# Fitting a nanobody to a bacterial DNA-deoxyinosine glycosylase

How can one binder satisfy charged side chains, greasy leucines and bare peptide backbone at once? This site on bacterial DNA-deoxyinosine glycosylase presents all three, on helices and an adjoining loop. The structures and binding outcomes here are computed rather than measured, and may be mistaken.

Target sequence: MSTVTGFPPIANRHAIILILGSMPSIKSLQEQQYYAHPRNSFWPILTTLLAGKTDLDYEQRKSLLLENRIALWDVLNTCQRKGSLDSSIRNETTIVNDFNTFFKDYSGIEAVYFNGALAQQEYRKQVLPKLDKKFASIEHQRLPSTSPAMASLTREQKLRQWEVILEYL

Starting nanobody: QVQLQESGGGLVQPGGSLRLSCAASGSNIGDRISGWYRQVPGKERELVATITFSGYAIFADSARGRFTISRGNAKNTVYLQMNNLKPEDTAVYYCWSLSASGDFENTWGQGTQVTVSS

Modelled complex:
């Protein structure tokens, strides 16, 4: 069991949508990069949708999100975890990020997309009840997890569902 | 094996319009992510537009508001309508389409020249 701390957001003042995972994987923590596991389909999906190619390095990937008015973060700030799977997170040890401050600072955000069920569950449970009413108009929906552990959909099927992030852009 | 062939390029005066076509053969691209890149000699290729499975469109800043992208599924063709053309739009325009392999590789066409000059 180890304590893990998530990353700061990738965001600027032009962001219109926010993509939320639950917590960085062990590989992501080791590399200090969002979604660093080579079999995670997040970057293949995002770069295909936004750039029409996948051969971008991490700095180019971050720039691509920012240029397309996309913010990236996670729901959890800290947690206790055994391994890198979301199922190994102990719920009673979780601390969520401060979304009231975040939405105040990034006031153009109109929609939140959850990368997987745990992110949505923790947001509904720990963030929504404490969220300022002025942010109640922010839409949110869950997308299929890009984790390779989510095997019920092919990468193309995930891509087909993820394209909805383009609705606000 | 998808083959892509661009057409519709040519010489046009500033402020003019062109419609590029990308015809596919060997496979149906009607529900695949497709788009257009362009390349000025000596520079990297740059995205112009993408059209997704459900018809969402993404445009580069330089194209936004002037270009539209559409799909003729019955004709297995993707179109780029370019309006209010400017000299800086001069480039070779390449069609691309996401391959069916699930590895997110692209198929590219051979390109069509667009020249905007008075």
């Amino acid at each position: 069991m180890s304590t893990v701390t998530g990353f700061p957001p990738i965001a600027n003042r032009h962001a219109i949508i926010l993509i939320l995972g639950s917590m960085p994987s062990i590989k992501s923590l080791q590399e200090q990069q969002y979604y660093a596991h080579p079999r995670n389909s997040f970057w293949p999906i995002l770069t295909t949708l936004l750039a029409g190619k996948t051969d971008l390095d991490y700095e180019q990937r971050k720039s691509l999100l920012l240029e397309n008015r996309i913010a990236l973060w996670d729901v959890l700030n800290t947690c206790q975890r055994k391994g890198s799977l979301d199922s190994s997170i102990r719920n009673e040890t979780t601390i969520v990020n401060d979304f009231n401050t975040f939405f105040k600072d990034y006031s153009g955000i109109e929609a939140v997309y959850f990368n997987g069920a745990l992110a949505q569950q923790e947001y509904r449970k720990q963030v929504l009840p404490k969220l300022d009413k002025k942010f109640a108009s922010i839409e949110h929906q869950r997308l299929p997890s890009t984790s390779p552990a989510m095997a019920s959909l092919t990468r193309e099927q995930k891509l087909r569902q993820w394209e909805v992030i383009l609705e606000y852009l | 094996q998808v083959q892509l062939q661009e057409s519709g390029g040519g010489l046009v005066q500033p402020g003019g319009s062109l419609r590029l076509s990308c015809a596919a053969s060997g496979s149906n691209i009607g529900d695949r992510i497709s788009g257009w890149y362009r390349q000025v000699p000596g520079k990297e290729r740059e995205l112009v537009a993408t059209i997704t499975f459900s018809g969402y469109a993404i445009f580069a800043d330089s194209a936004r508001g002037r270009f539209t992208i559409s799909r003729g599924n019955a004709k297995n063709t993707v179109y780029l309508q370019m309006n209010n053309l400017k000299p800086e739009d001069t480039a070779v325009y390449y069609c691309w389409s996401l391959s069916a392999s699930g590895d997110f590789e692209n198929t590219w066409g051979q390109g069509t020249q667009v020249t905007v000059s008075s």

Numbering runs sequentially along each chain, without an antibody scheme. Initially, the binder's CDR2 loop lies against the helix bearing target E163, CDR3 reaches target T48 and G52, and D31 in CDR1 pairs with target R160. Each mutant is made from, and compared with, the working design, meaning the best binder so far.

## The aromatic contacts of CDR2 and CDR3

Is Y to W at position 56, with F to G at position 104, a gain or a loss for binding? A large predicted loss. Binder Y56 lies against target E163, V164, L166 and E167, while F104 covers target P44, I45, T54, R155 and L159. The mutant has no reliable docking. Stripping the ring from position 104 is a plausible cause, though neither edit is isolated.

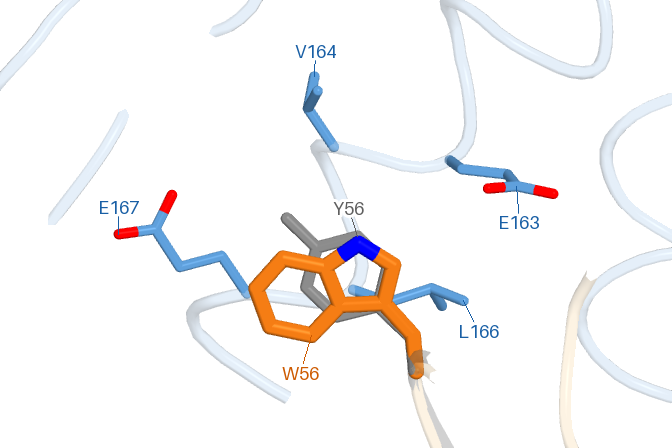
Y to W at position 56, with the old side chain gray, the new one orange, and target E163, V164, L166 and E167 blue. Dashes in these pictures mark polar contacts in a single prediction; the text follows the consensus of the predictions, so the two can differ.

Does T to H at position 52, with Y to R at position 56, disrupt association? Yes, severely, in the prediction. Binder T52 hydrogen-bonds to target E163 and touches target L166. Histidine may be too bulky there, but the mutant's placement is too uncertain to tell.

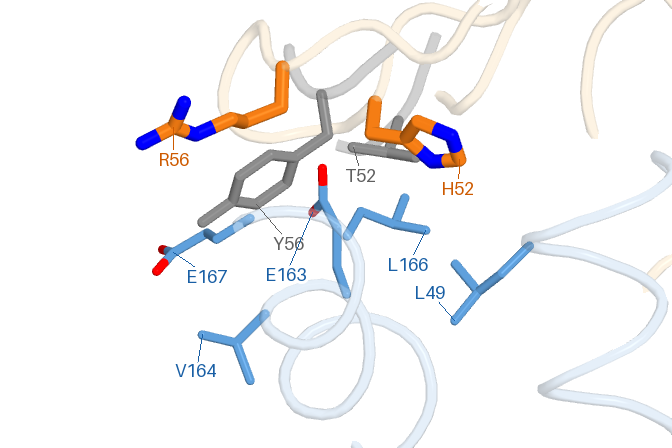
T to H at position 52 and Y to R at position 56, near target E163, L166 and E167.

With F to W at position 53 and W to H at position 96, does the binder hold on differently? Yes, its predicted hold is far weaker. Binder W53 still meets target L159, R160 and E163, but positions 53 and 54 lose their backbone hydrogen bonds to that glutamate. Binder H96 gains a bond to the backbone of target G52, apparently without compensating.

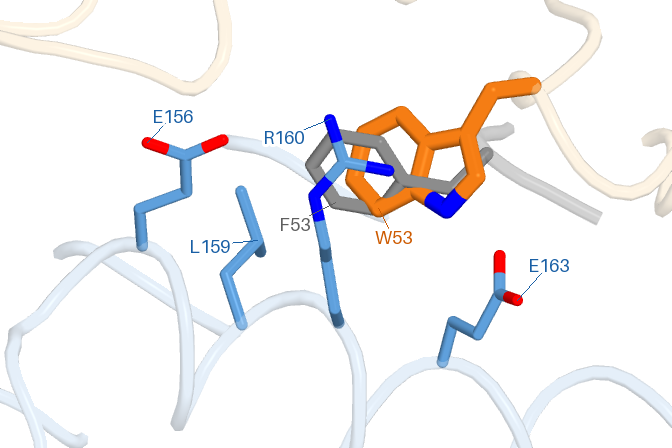
F to W at position 53, beside target L159, R160 and E163.

Does F to Y at position 104 favour binding or disfavour it? The model disfavours it. The ring keeps target R155 and L159 but leaves target P44, I45 and T54. The added hydroxyl probably suits this largely nonpolar patch poorly.

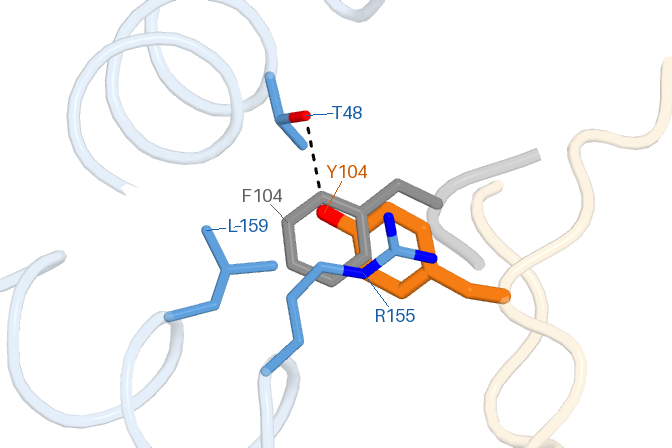
F to Y at position 104 near target T48, R155 and L159, with the old binder laid onto the new pose.

## Around target L159 and the G52 loop

Would one anticipate weaker binding from I to V at position 33 with S to D at position 54? Yes, much weaker binding is expected, and no dependable pose emerges. Binder I33 touches target L159, and S54 bonds to target E163 through backbone and side chain. Aspartate may repel that glutamate, and valine may reach less far.

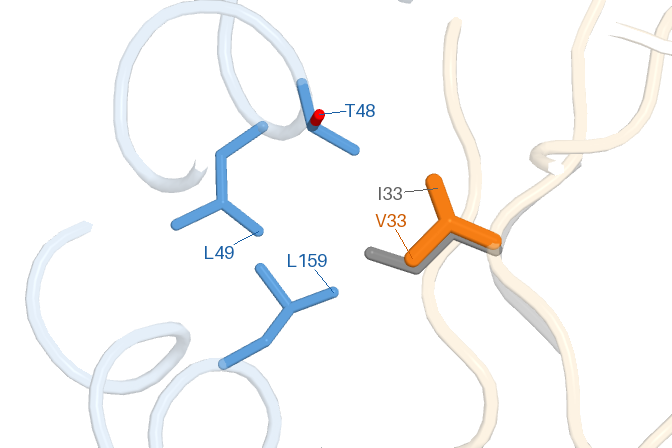
I to V at position 33 near target T48, L49 and L159, with the mutant laid onto the earlier pose.

What happens with I to F at position 33 and N to D at position 106? Predicted binding gets far weaker, with no settled complex. Phenylalanine could crowd target L159, while aspartate lacks the amide donor with which binder N106 may bond to the backbone of target G52. Either could be responsible.

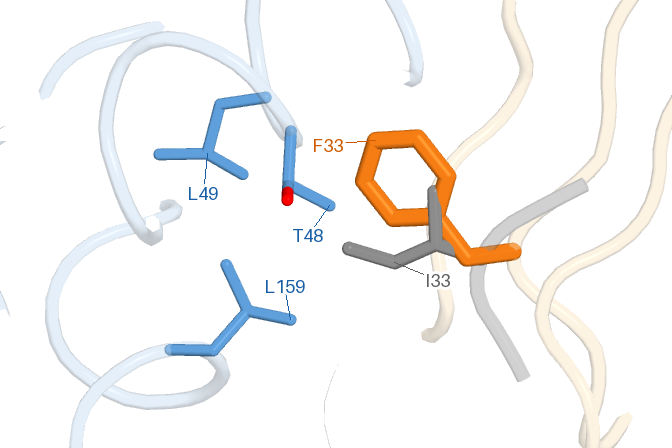
I to F at position 33, beside target T48, L49 and L159.

Is W to S at position 96, with L to Y at position 98, a gain or a loss? A large loss, as computed. Binder Y98 still touches target T48, but S96 gives up the tryptophan's contact with target G52, and F104 slips off target I45 and L159. Together the edits seem to unsettle CDR3.

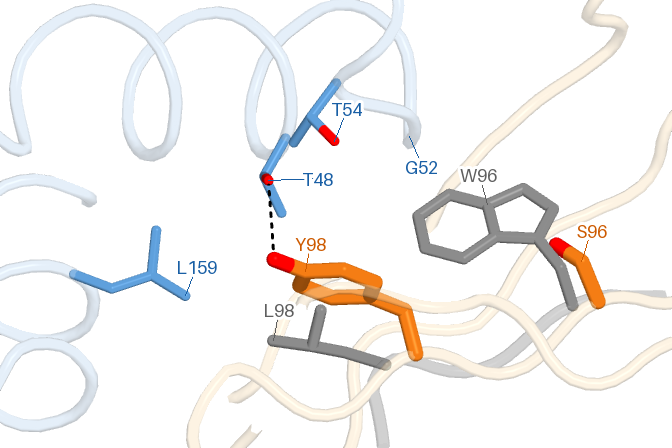
W to S at position 96 and L to Y at position 98, near target T48, G52 and L159.

Does F to Y at position 53, with W to D at position 96, disrupt association? Yes, modelled association suffers greatly, and no trustworthy arrangement remains. One edit adds a hydroxyl near target L159 and R160; the other replaces a broad ring against target G52 with a small charge. Their shares cannot be separated.

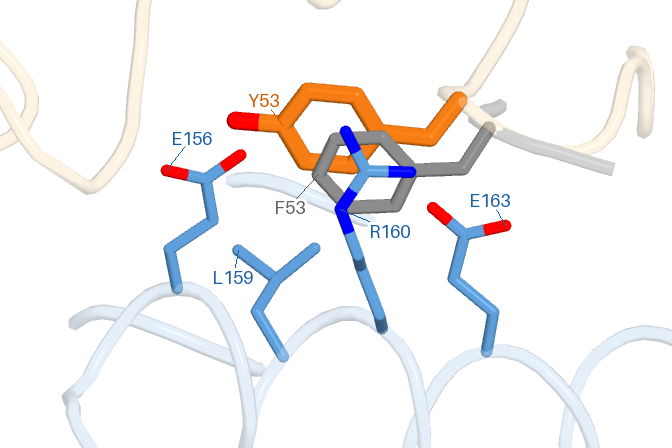
F to Y at position 53, beside target E156, L159, R160 and E163.

If we swap F to R at position 53 and F to S at position 104, does the hold change? Yes, it is predicted to loosen drastically, leaving no credible pose. Both rings flanking target L159 disappear, and the new arginine may be repelled by target R160.

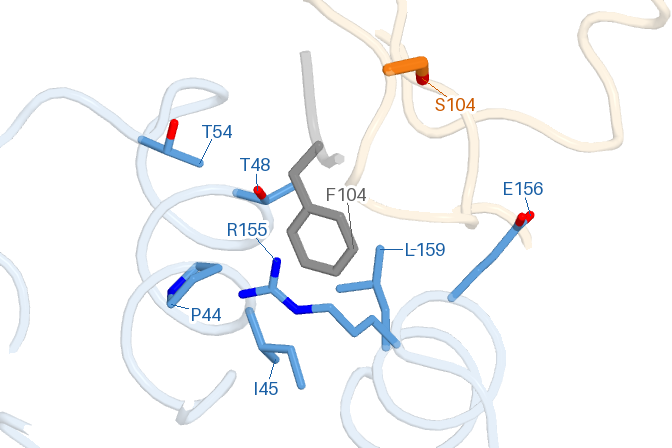
F to S at position 104 near target P44, I45, R155 and L159, with the mutant laid onto the earlier pose.

## CDR3 against target T48

Does L to W at position 98 favour binding or disfavour it? The prediction disfavours it. Tryptophan keeps target T48 and also reaches target E156 and L159, so the contacts alone do not explain the decline. Touching more need not mean fitting better.

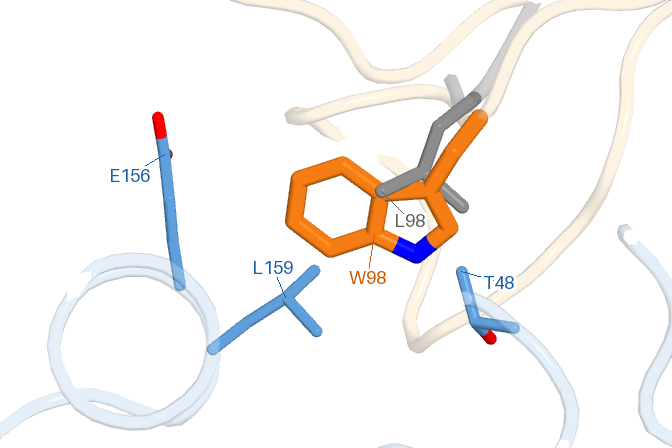
L to W at position 98, beside target T48, E156 and L159.

Would one anticipate weaker binding from L to I at position 98? No, better binding is expected. Isoleucine keeps target T48 and adds target G52, while binder A100 settles against target E156. The two side chains are isomers, so branching nearer the backbone presumably fits better. I98 enters the working design.

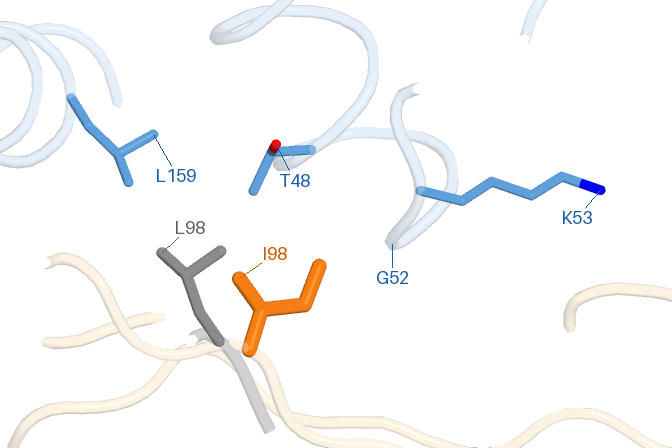
L to I at position 98, beside target T48, G52, K53 and L159.

## CDR2 along the acidic helix

What happens with Y to R at position 56 and S to A at position 101? Predicted binding improves, and both edits are kept. Binder R56 forms salt bridges with target E163 and E167 while still resting on target V164 and L166, and A101 meets target E156. Arginine's charged tip and hydrocarbon stem seem suited to this helix, though neither edit earns sole credit. The result also casts suspicion on H52 in the earlier R56 mutant.

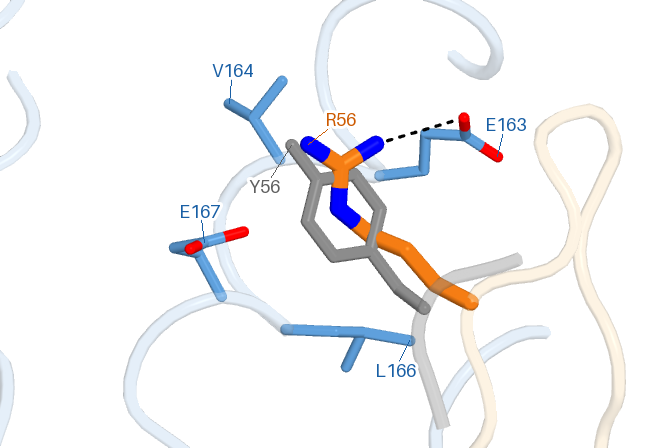
Y to R at position 56, beside target E163, V164, L166 and E167.

Is S to N at position 54, with I to T at position 98, a gain or a loss? A large computed loss, with no convincing docking. The edits alter a hydrogen-bond partner of target E163 and put a smaller, polar side chain where isoleucine meets target T48 and G52.

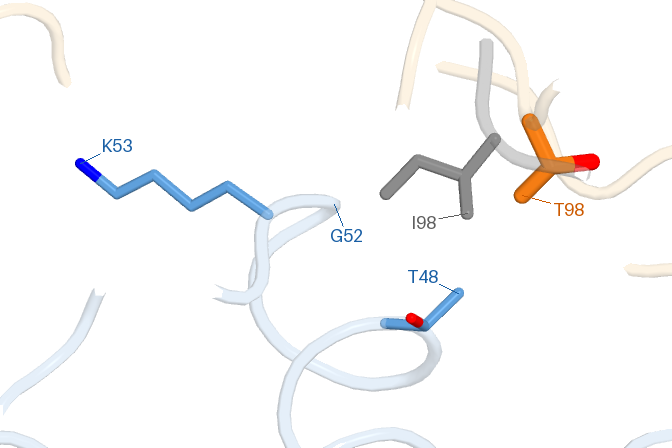
I to T at position 98, beside target T48, G52 and K53.

Does S to N at position 54 alone disrupt association? No, predicted association is about the same. Asparagine preserves the hydrogen bonding to target E163 and also leans against it. This implicates T98 in the preceding loss, perhaps through poorer nonpolar packing. The working design retains S54.

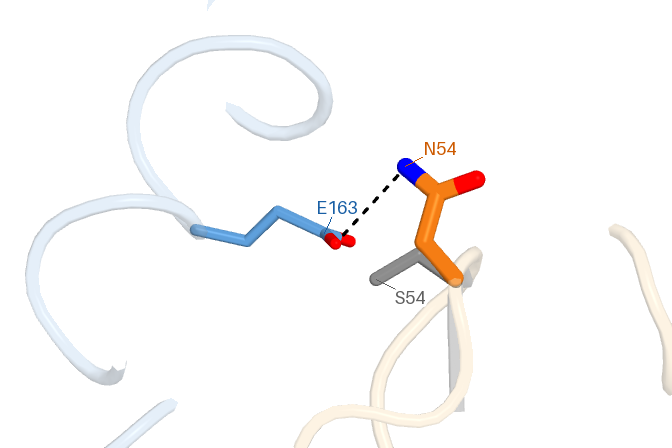
S to N at position 54, beside target E163.

## The target backbone from L50 to K53

With I to H at position 58 and N to R at position 106, does the binder hold on differently? Yes, it is predicted to hold on better. In the working design, I58 and N106 only graze the target. H58 hydrogen-bonds to target N68 and the backbone of target L50, and nestles against both and target L166. R106 bonds to the backbone of target G52 and lies along target K53. Either set of polar contacts could help, and both edits carry forward.

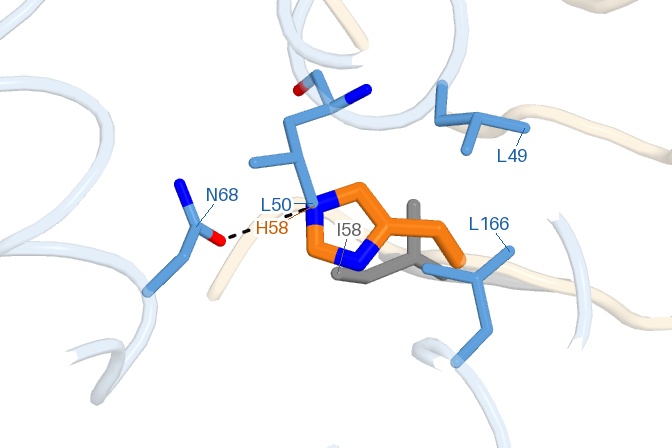
I to H at position 58, beside target L49, L50, N68 and L166.

Does H to S at position 58, with A to W at position 101, favour binding or disfavour it? The model strongly disfavours it. Serine seems too short to keep the bonds to target L50 and N68, and tryptophan merely brushes target E156. Binder F53 also loses its backbone bond to target E163. Neither edit is kept.

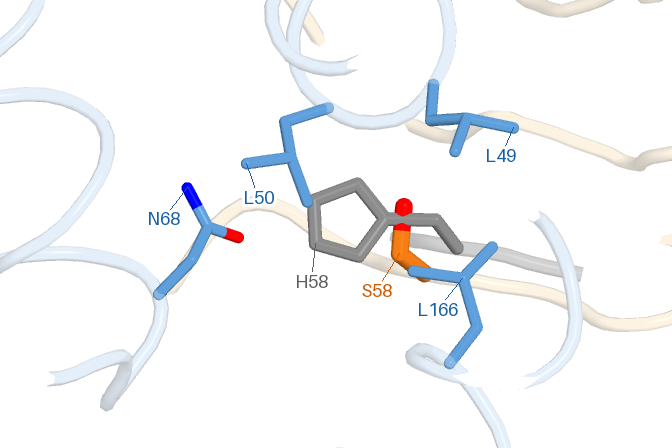
H to S at position 58, beside target L49, L50, N68 and L166.

## The whole interface

The best design carries R56, H58, I98, A101 and R106. It is predicted to bind far better than the start, with a confidently modelled interface.

Final sequence: QVQLQESGGGLVQPGGSLRLSCAASGSNIGDRISGWYRQVPGKERELVATITFSGRAHFADSARGRFTISRGNAKNTVYLQMNNLKPEDTAVYYCWSISAAGDFERTWGQGTQVTVSS

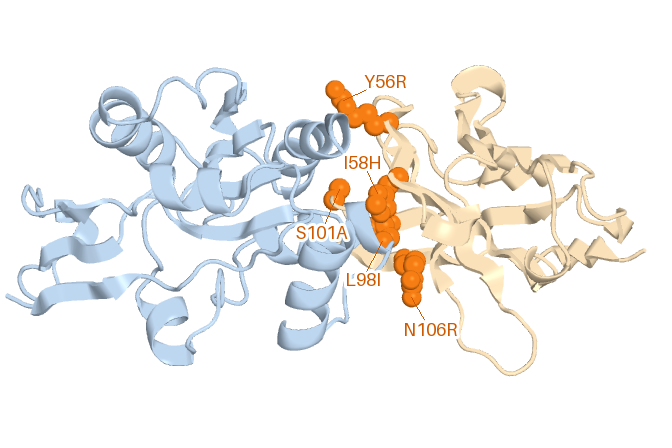
The final complex, with the target pale blue, the binder pale orange and the changed side chains as orange spheres.

Along the target's acidic helix, the predictions favour compact hydrogen-bond donors around target E163: threonine at binder position 52 and serine or asparagine at 54, with phenylalanine between them. They also favour R56 spanning target E163 and E167, and H58 and R106 bonding to target backbone, although each arrives with a partner edit.

In CDR3, the clearest preferences are for nonpolar shapes: isoleucine over leucine, tryptophan or threonine at 98, and phenylalanine over tyrosine at 104. Paired edits suggest, less firmly, keeping binder I33 and W96, and avoiding bulk at 52, an acid at 54 and very small side chains at 58 or 104.